# Minibinder mutations against a Siccirubricoccus PepSY domain-containing protein

Target sequence (possibly one domain of the protein): MRIVLTFLLLLATSALAQEPAWLTPDQVRIVLQARGFTDIEGLERQGNDFVVRQAKRYGTPVRDLRLDAVTGQPREAPLLTEAQAREMLRDRGYTEVTEIGREGDTIHLRAVREGTPTEISIDARTGVVKR

Starting minibinder, 80 residues: SYTPAAKRRVKRIIRKMRKSLKKEFNKWKDIIPITEEYKQAKKKFKRLAEEEDPDPFLLADAYLRILKLIREEAMKALAQ

Folding the sequences together gives this model.
């Protein structure tokens, strides 16, 4: 009786705690906005995932995004396209952006800033500028 | 440096993050302790948010870190 009751209480407590582990839709929207997504449509939780039916990332349409509902990380992190990287870098004052190549998770680009040609490296998953 | 439009967008995201973090903390404040990890996570978010050209990708990771720490303590409290 006591051993069974203790075991049942532990199981019930764990099940009741599951929902506090999830991000809310509002929190996921904030994260997506920070990661360059706009026009977010059809955001809903499906089990341990959030699904976004449609959005734009730096002006390029994307569909059927899926994020871990606990961590907020995408299940399959799409790499930035050249068009998306160009738009992201335009926000930072770069123009004439051309992708030179990719090595692992790094995109190498040539661009112009304040009239001066330069070369930039960014993380293909996050867009974080690497020097 | 960011364009003016990009600066406004990042500032708006930071404001939303701060409001969301306050709401989440207030939801659980009566049952969770304030941990050293939480204090350090809040300090890192503050530093990132106060940079001249804040990086929204780094802010997103710091934001998620704080939420994770709050929810972990909430889950511990509910499990007791």
């Amino acid at each position: 009786m006591r051993i069974v009751l203790t075991f049942l209480l532990l199981l019930a407590t764990s099940a009741l705690a599951q929902e506090p582990a999830w991000l809310t839709p509002d929190q996921v929207r904030i994260v997506l906005q920070a990661r360059g997504f706009t026009d977010i449509e059809g955001l809903e939780r499906q089990g341990n995932d959030f699904v976004v039916r449609q959005a734009k990332r730096y002006g390029t349409p994307v569909r059927d995004l899926r994020l871990d509902a606990v961590t907020g990380q995408p299940r399959e992190a799409p790499l930035l396209t050249e068009a998306q990287a160009r738009e992201m870098l335009r926000d930072r004052g770069y123009t004439e952006v051309t992708e030179i190549g990719r090595e692992g998770d790094t995109i190498h680009l040539r661009a112009v800033r304040e009239g001066t040609p330069t070369e930039i490296s960014i993380d293909a998953r996050t867009g974080v500028v690497k020097r | 440096s960011y364009t003016p439009a990009a600066k406004r967008r990042v500032k708006r995201i930071i404001r939303k993050m701060r409001k969301s973090l306050k709401k989440e903390f207030n939801k659980w404040k009566d049952i969770i302790p304030i941990t050293e990890e939480y204090k350090q996570a809040k300090k890192k978010f503050k530093r990132l948010a106060e940079e001249e050209d804040p990086d929204p990708f780094l802010l997103a990771d710091a934001y998620l870190r704080i939420l994770k720490l709050i929810r972990e303590e909430a889950m511990k409290a509910l499990a007791q």

The site centred on a target helix carrying Gln27, Ile30, Val31, Ala34 and Arg35. It extended to the target's loops around Pro20 and Thr71 and to a charged patch at Asp91 and Arg92. The binder covered it mainly with helices 1 and 3 and its N-terminal loop.

All structures and outcomes here were computed rather than measured, and each change in binding reflects how a model judged that variant's predicted interface. Each trial made a mutation in the running best, which was replaced only when predicted binding improved.

## The Pro20 loop and the charged patch

Trial 1 made W28Y in binder helix 1, where tryptophan rested against the target's Pro20. The mutation was notable for making no real difference to predicted binding. The smaller tyrosine hardly reached Pro20, and the binder's Thr3 lost part of its contact with target Asp91, which suggests that these particular interactions contributed little.

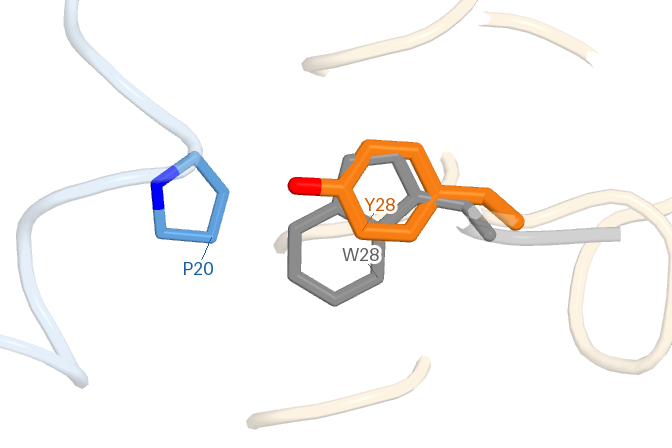
W28Y beside target Pro20, with the old side chain in gray, the new one in orange and the target in blue. Here and below, any dashes link polar atoms that lie close in one sampled model; the text goes by what most predictions agree on, which may be fewer bonds.

Trial 2 made T3R in the binder's N-terminal loop, where threonine touched target Asp91 and hydrogen-bonded to its backbone. In the prediction, this variant seemed to bind more strongly, and it became the running best. Arginine kept the backbone-to-backbone hydrogen bond, added a salt bridge to Asp91 and lay against target Arg90. The new charge pair probably outweighed any repulsion between the arginines.

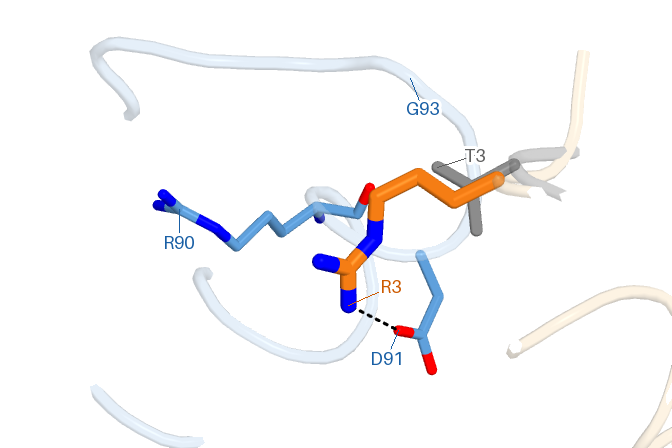
T3R with target Arg90, Asp91 and Gly93.

## Helix 3 and the N-terminal loop

Trial 3 made L64N in binder helix 3, where leucine nestled against the target's Leu23, Val31 and Gly72. Given this mutation, the model expected diminished binding. Asparagine gave up those contacts for a hydrogen bond to the backbone of target Thr71, apparently a poor exchange on a largely nonpolar surface.

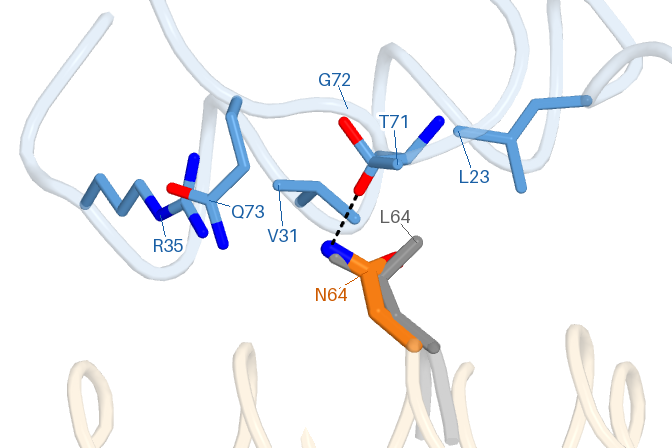
L64N among target Leu23, Val31, Thr71 and Gly72.

Trial 4 made R71Y further along helix 3. The arginine lay against the target's Pro20, Ala21 and Leu23, and hydrogen-bonded to Gln27 and the backbones of Pro20 and Trp22. The mutation left predicted binding essentially unchanged. Tyrosine covered Pro20 and Ala21 and bonded to the Ala21 backbone, while the binder's Trp28 lost touch with Pro20. This target loop seemed to accept more than one arrangement.

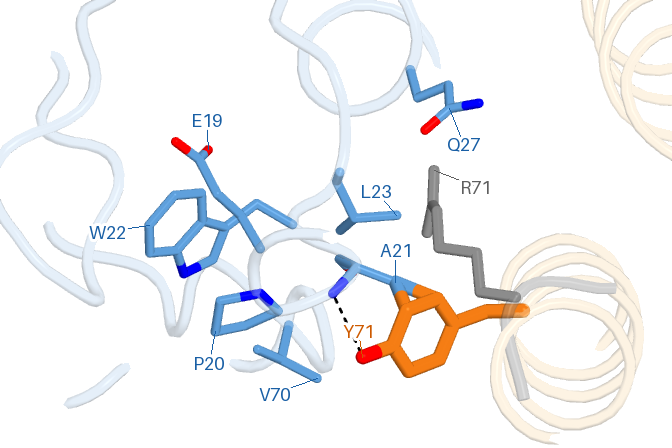
R71Y with target Pro20, Ala21, Trp22, Leu23 and Gln27.

Trial 5 made Y2F in the binder's N-terminal loop, where tyrosine leaned on target Arg92. The computed binding outlook was likely neutral. Phenylalanine made the same contact, so the hydroxyl appeared dispensable.

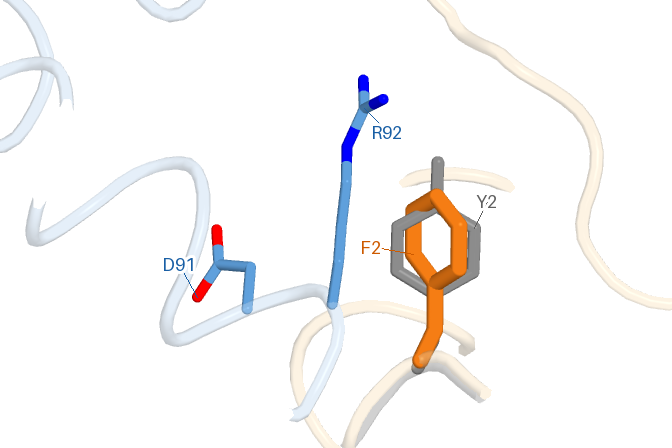
Y2F beside target Asp91 and Arg92.

Trial 6 made R71Q, replacing the binder arginine that reached the target's Pro20 loop and Gln27. This form was predicted to grip the target about as tightly as the running best. Glutamine touched only Ala21, and the binder's Trp28 and Tyr63 lost their contacts with target Pro20 and Gln27, respectively. The arginine's hydrogen bonds therefore seemed to add little.

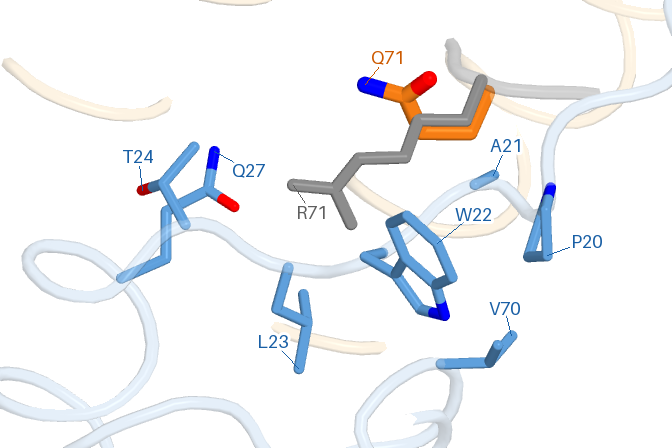
R71Q with target Pro20, Ala21, Trp22 and Gln27.

Trial 7 made Y63F in binder helix 3, where tyrosine lay across the target's Gln27, Ile30 and Val31. The point to note was that predicted binding hardly moved. Phenylalanine met the same residues, suggesting that the ring supplied the packing without help from the hydroxyl.

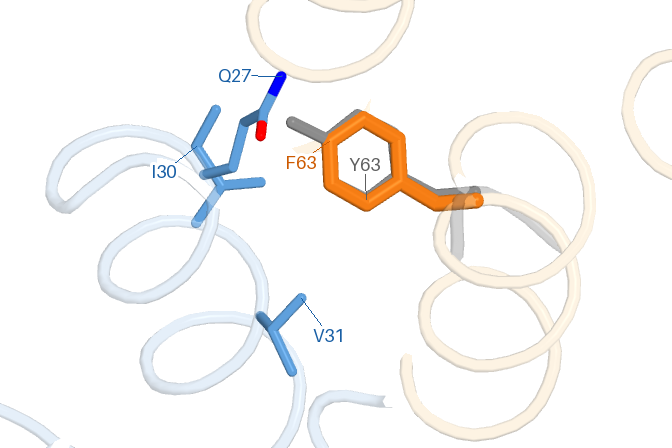
Y63F against target Gln27, Ile30 and Val31.

Trial 8 made L64D, putting a negative charge where the binder's leucine met target Leu23, Val31 and Gly72. As modelled, the variant seemed to bind less strongly than the running best. Aspartate formed a salt bridge with target Arg35, which the binder's Ala60 now also touched, but the leucine's packing was gone. As with asparagine, a polar interaction apparently could not replace hydrophobic contact here.

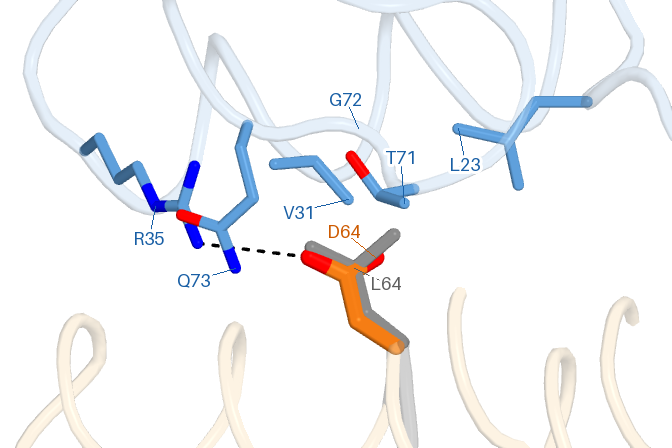
L64D among target Leu23, Val31, Arg35 and Gly72.

Trial 9 made R71K, keeping the positive charge of the binder arginine that bonded to the target's Pro20 loop and Gln27. With lysine there, the model expected much the same binding. Lysine lay along target Ala21, Trp22 and Leu23 and hydrogen-bonded to Gln27 and the Trp22 backbone. Since aromatic, neutral polar and basic side chains all fared alike, the position appeared permissive.

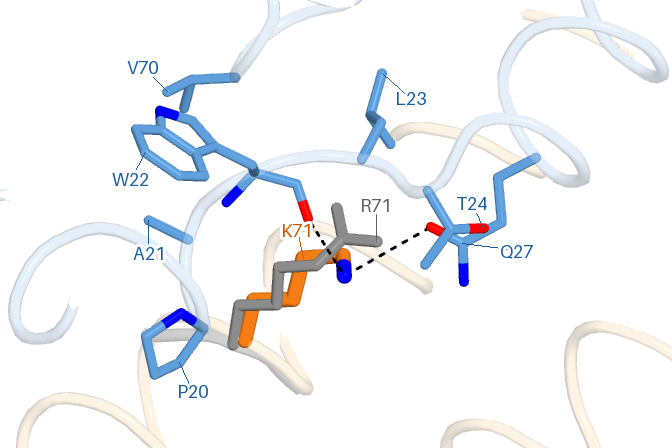
R71K with target Ala21, Trp22, Leu23 and Gln27.

Trial 10 made Y2L, exchanging the binder ring that rested on target Arg92 for a branched aliphatic side chain. The mutation weakened predicted binding. Leucine still touched Arg92, and the binder's Ser1 gained a backbone hydrogen bond with target Gly93, so the contacts alone did not explain the loss. One possibility is that an aromatic face suits arginine's flat, positively charged end better than leucine does.

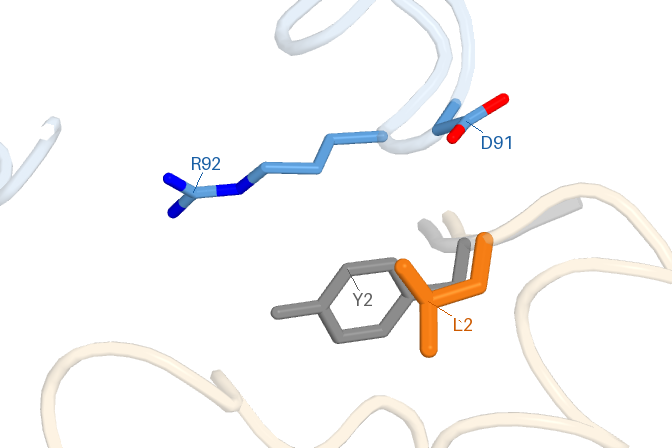
Y2L beside target Asp91 and Arg92.

Trial 11 made Y2E, placing an acid where the binder's tyrosine met target Arg92. The predicted effect on binding was likely negative. Glutamate only grazed target Asp91, Arg92 and Gly93, and the binder's Arg3 lost its backbone hydrogen bond with Asp91. Elsewhere, binder Asp53 gained a salt bridge to target Arg113 and binder Asp55 settled against Arg92, without making up the difference. This again suggested a preference for a ring at position 2.

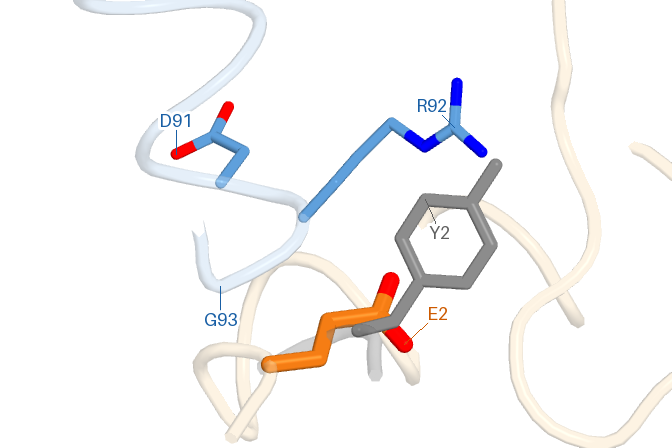
Y2E with target Asp91, Arg92 and Gly93.

## Helix 1 and the approach to helix 3

Trial 12 made E24D in binder helix 1, where glutamate hydrogen-bonded to target Gln27. The aspartate form was expected to hold the target about as tightly as the running best. The shorter acid kept the bond, which probably explains the tolerance, and the binder's Leu67 picked up a contact with target Leu23.

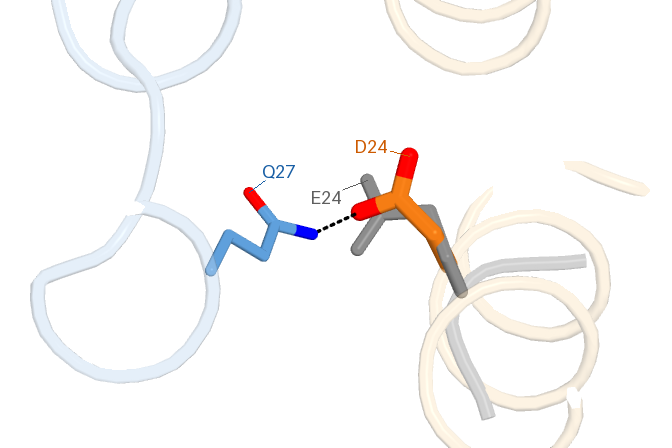
E24D beside target Gln27.

Trial 13 made R9L in binder helix 1, where arginine formed a salt bridge with target Asp91. The mutation was of interest because predicted binding stayed about level. Leucine made no lasting contact with the target, so that bridge seemed expendable, perhaps because the binder's Arg3 also paired with Asp91.

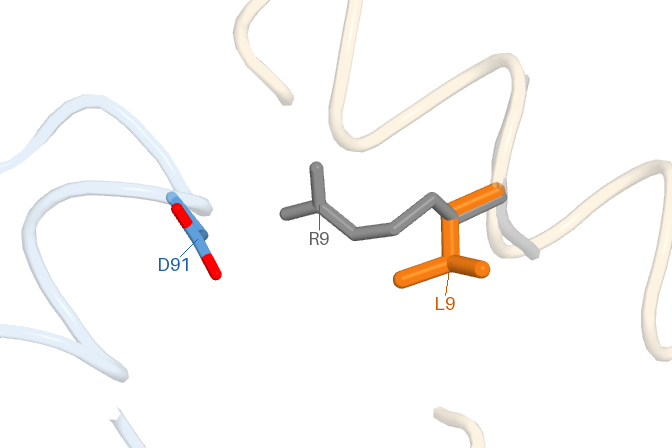
R9L beside target Asp91.

Trial 14 made D55E in the binder loop before helix 3, where aspartate formed a salt bridge with target Arg92. The variant appeared, in the model, to bind more strongly, and T3R/D55E became the running best. Glutamate kept the bridge and also touched target Val128. Its extra methylene probably provided the reach to add packing while preserving the charge pair.

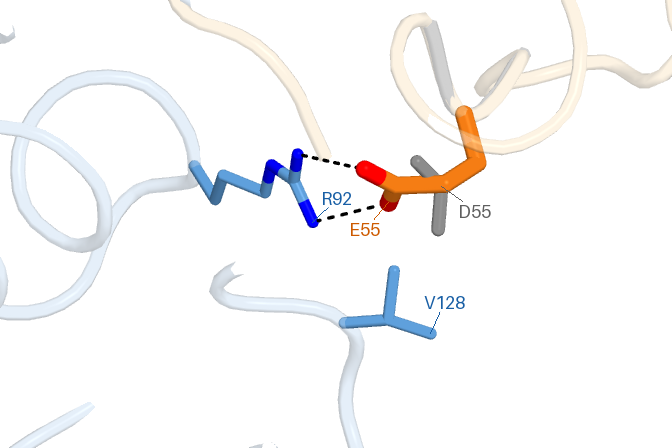
D55E with target Arg92 and Val128.

Trial 15 made I13V in binder helix 1, where isoleucine touched the target's Gln33 and Ala34. Given valine, the model expected essentially unaltered binding. The smaller side chain kept only the Ala34 contact, suggesting that packing against Gln33 mattered little.

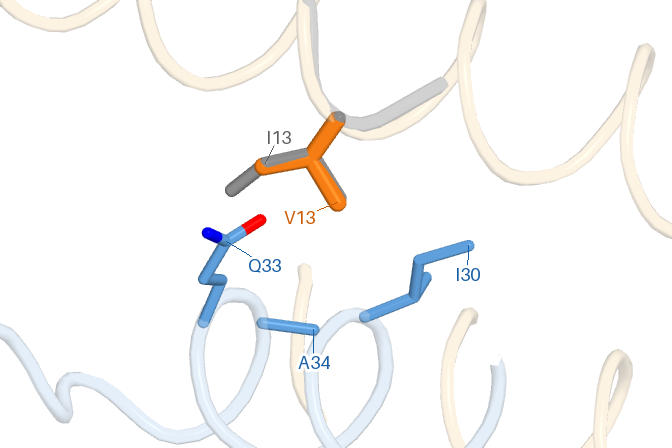
I13V with target Ile30, Gln33 and Ala34.

Trial 16 made M17F one turn further along the binder helix, where methionine rested on target Ile30. The mutation left computed binding about the same. Phenylalanine spread across target Ile30, Val31 and Ala34, and binder Leu58 reached target Val128. However, the binder's Phe57 lost Val128 and its Tyr63 lost Ile30, so gains and losses may have cancelled.

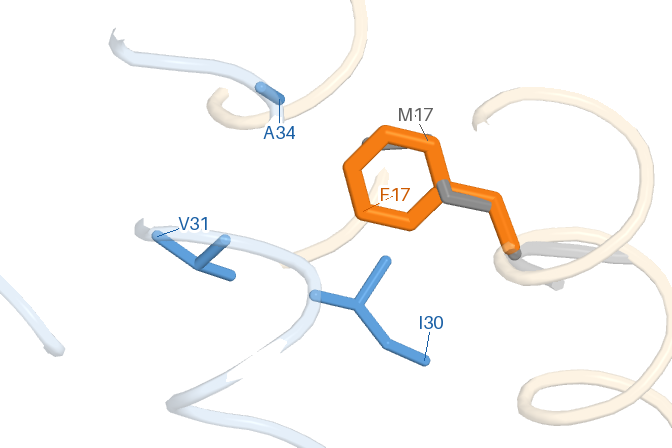
M17F against target Ile30, Val31 and Ala34.

## The start of helix 3

Trial 17 made F57I, where the binder's phenylalanine contacted target Arg35, Thr126 and Val128. The modelled outlook for binding was likely neutral. Isoleucine left Arg35 and lay along target Thr126, Gly127 and Val128, while binder Glu55 lost Val128 and binder Leu64 lost target Gly72. A nonpolar side chain seemed sufficient here, even without a ring.

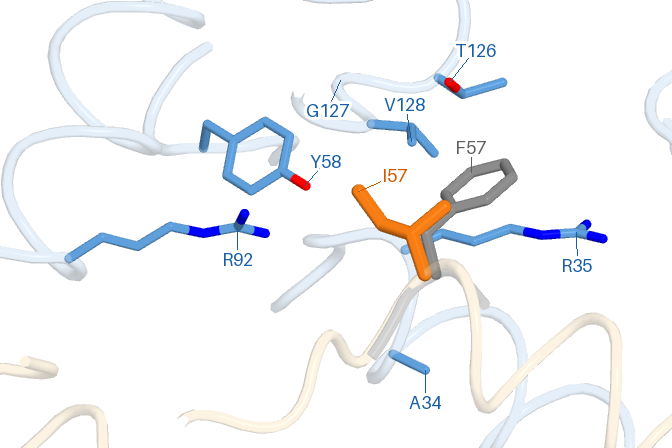
F57I with target Arg35, Thr126, Gly127 and Val128.

Trial 18 made P56E, where the binder's proline sat against target Ala34. This form was predicted to grip the target far less tightly than the running best. The model could not place the binder reliably, so there were no new contacts to interpret. Proline often suits the first turn of a helix, and a flexible, charged replacement may have disturbed that geometry or fitted poorly against the nonpolar Ala34.

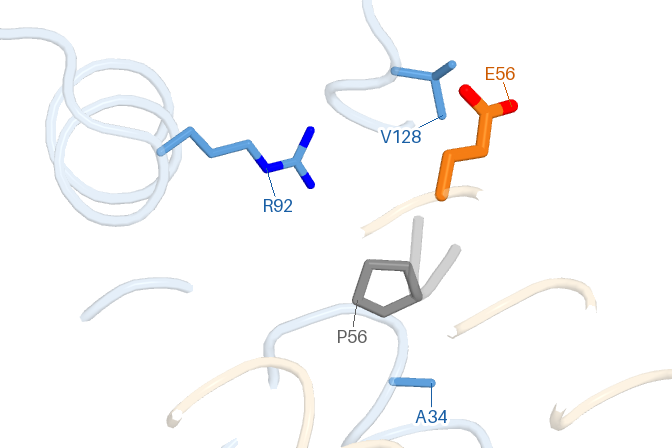
P56E laid onto the earlier design's pose, with target Ala34, Arg92 and Val128.

## The whole interface

The best design overall was T3R/D55E. Its predicted binding was far better than that of the starting design, and its interface was modelled with confidence.

Final sequence: SYRPAAKRRVKRIIRKMRKSLKKEFNKWKDIIPITEEYKQAKKKFKRLAEEEDPEPFLLADAYLRILKLIREEAMKALAQ

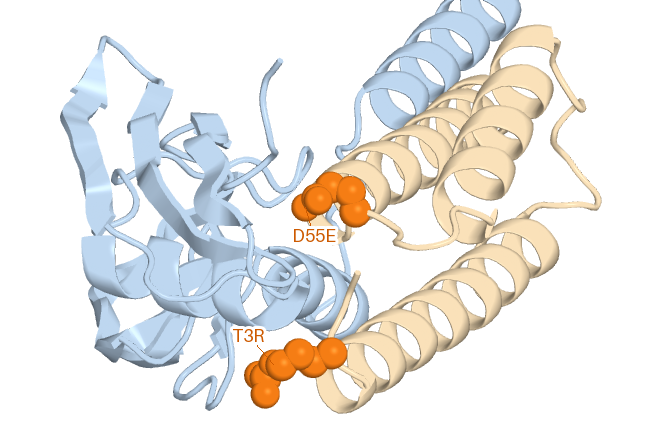
The final complex, with the target in pale blue, the binder in pale orange and the side chains changed by T3R/D55E as orange spheres.

The predictions favored long, complementary side chains at the target's charged patch: arginine at binder position 3 for target Asp91, and glutamate at binder position 55 for target Arg92. They also favored an aromatic ring, either tyrosine or phenylalanine, at binder position 2 against that same Arg92. On the nonpolar part of the site, they favored keeping the binder's Leu64 against target Leu23 and Val31, and its Pro56 against target Ala34.

Binder positions 9, 13, 17, 24, 28, 57, 63 and 71 tolerated the mutations tried, though many of those were conservative and none improved predicted binding. The changes to avoid, by these predictions, were leucine or glutamate at position 2, glutamate at position 56, and short polar side chains at position 64, even when they offered a new hydrogen bond or salt bridge.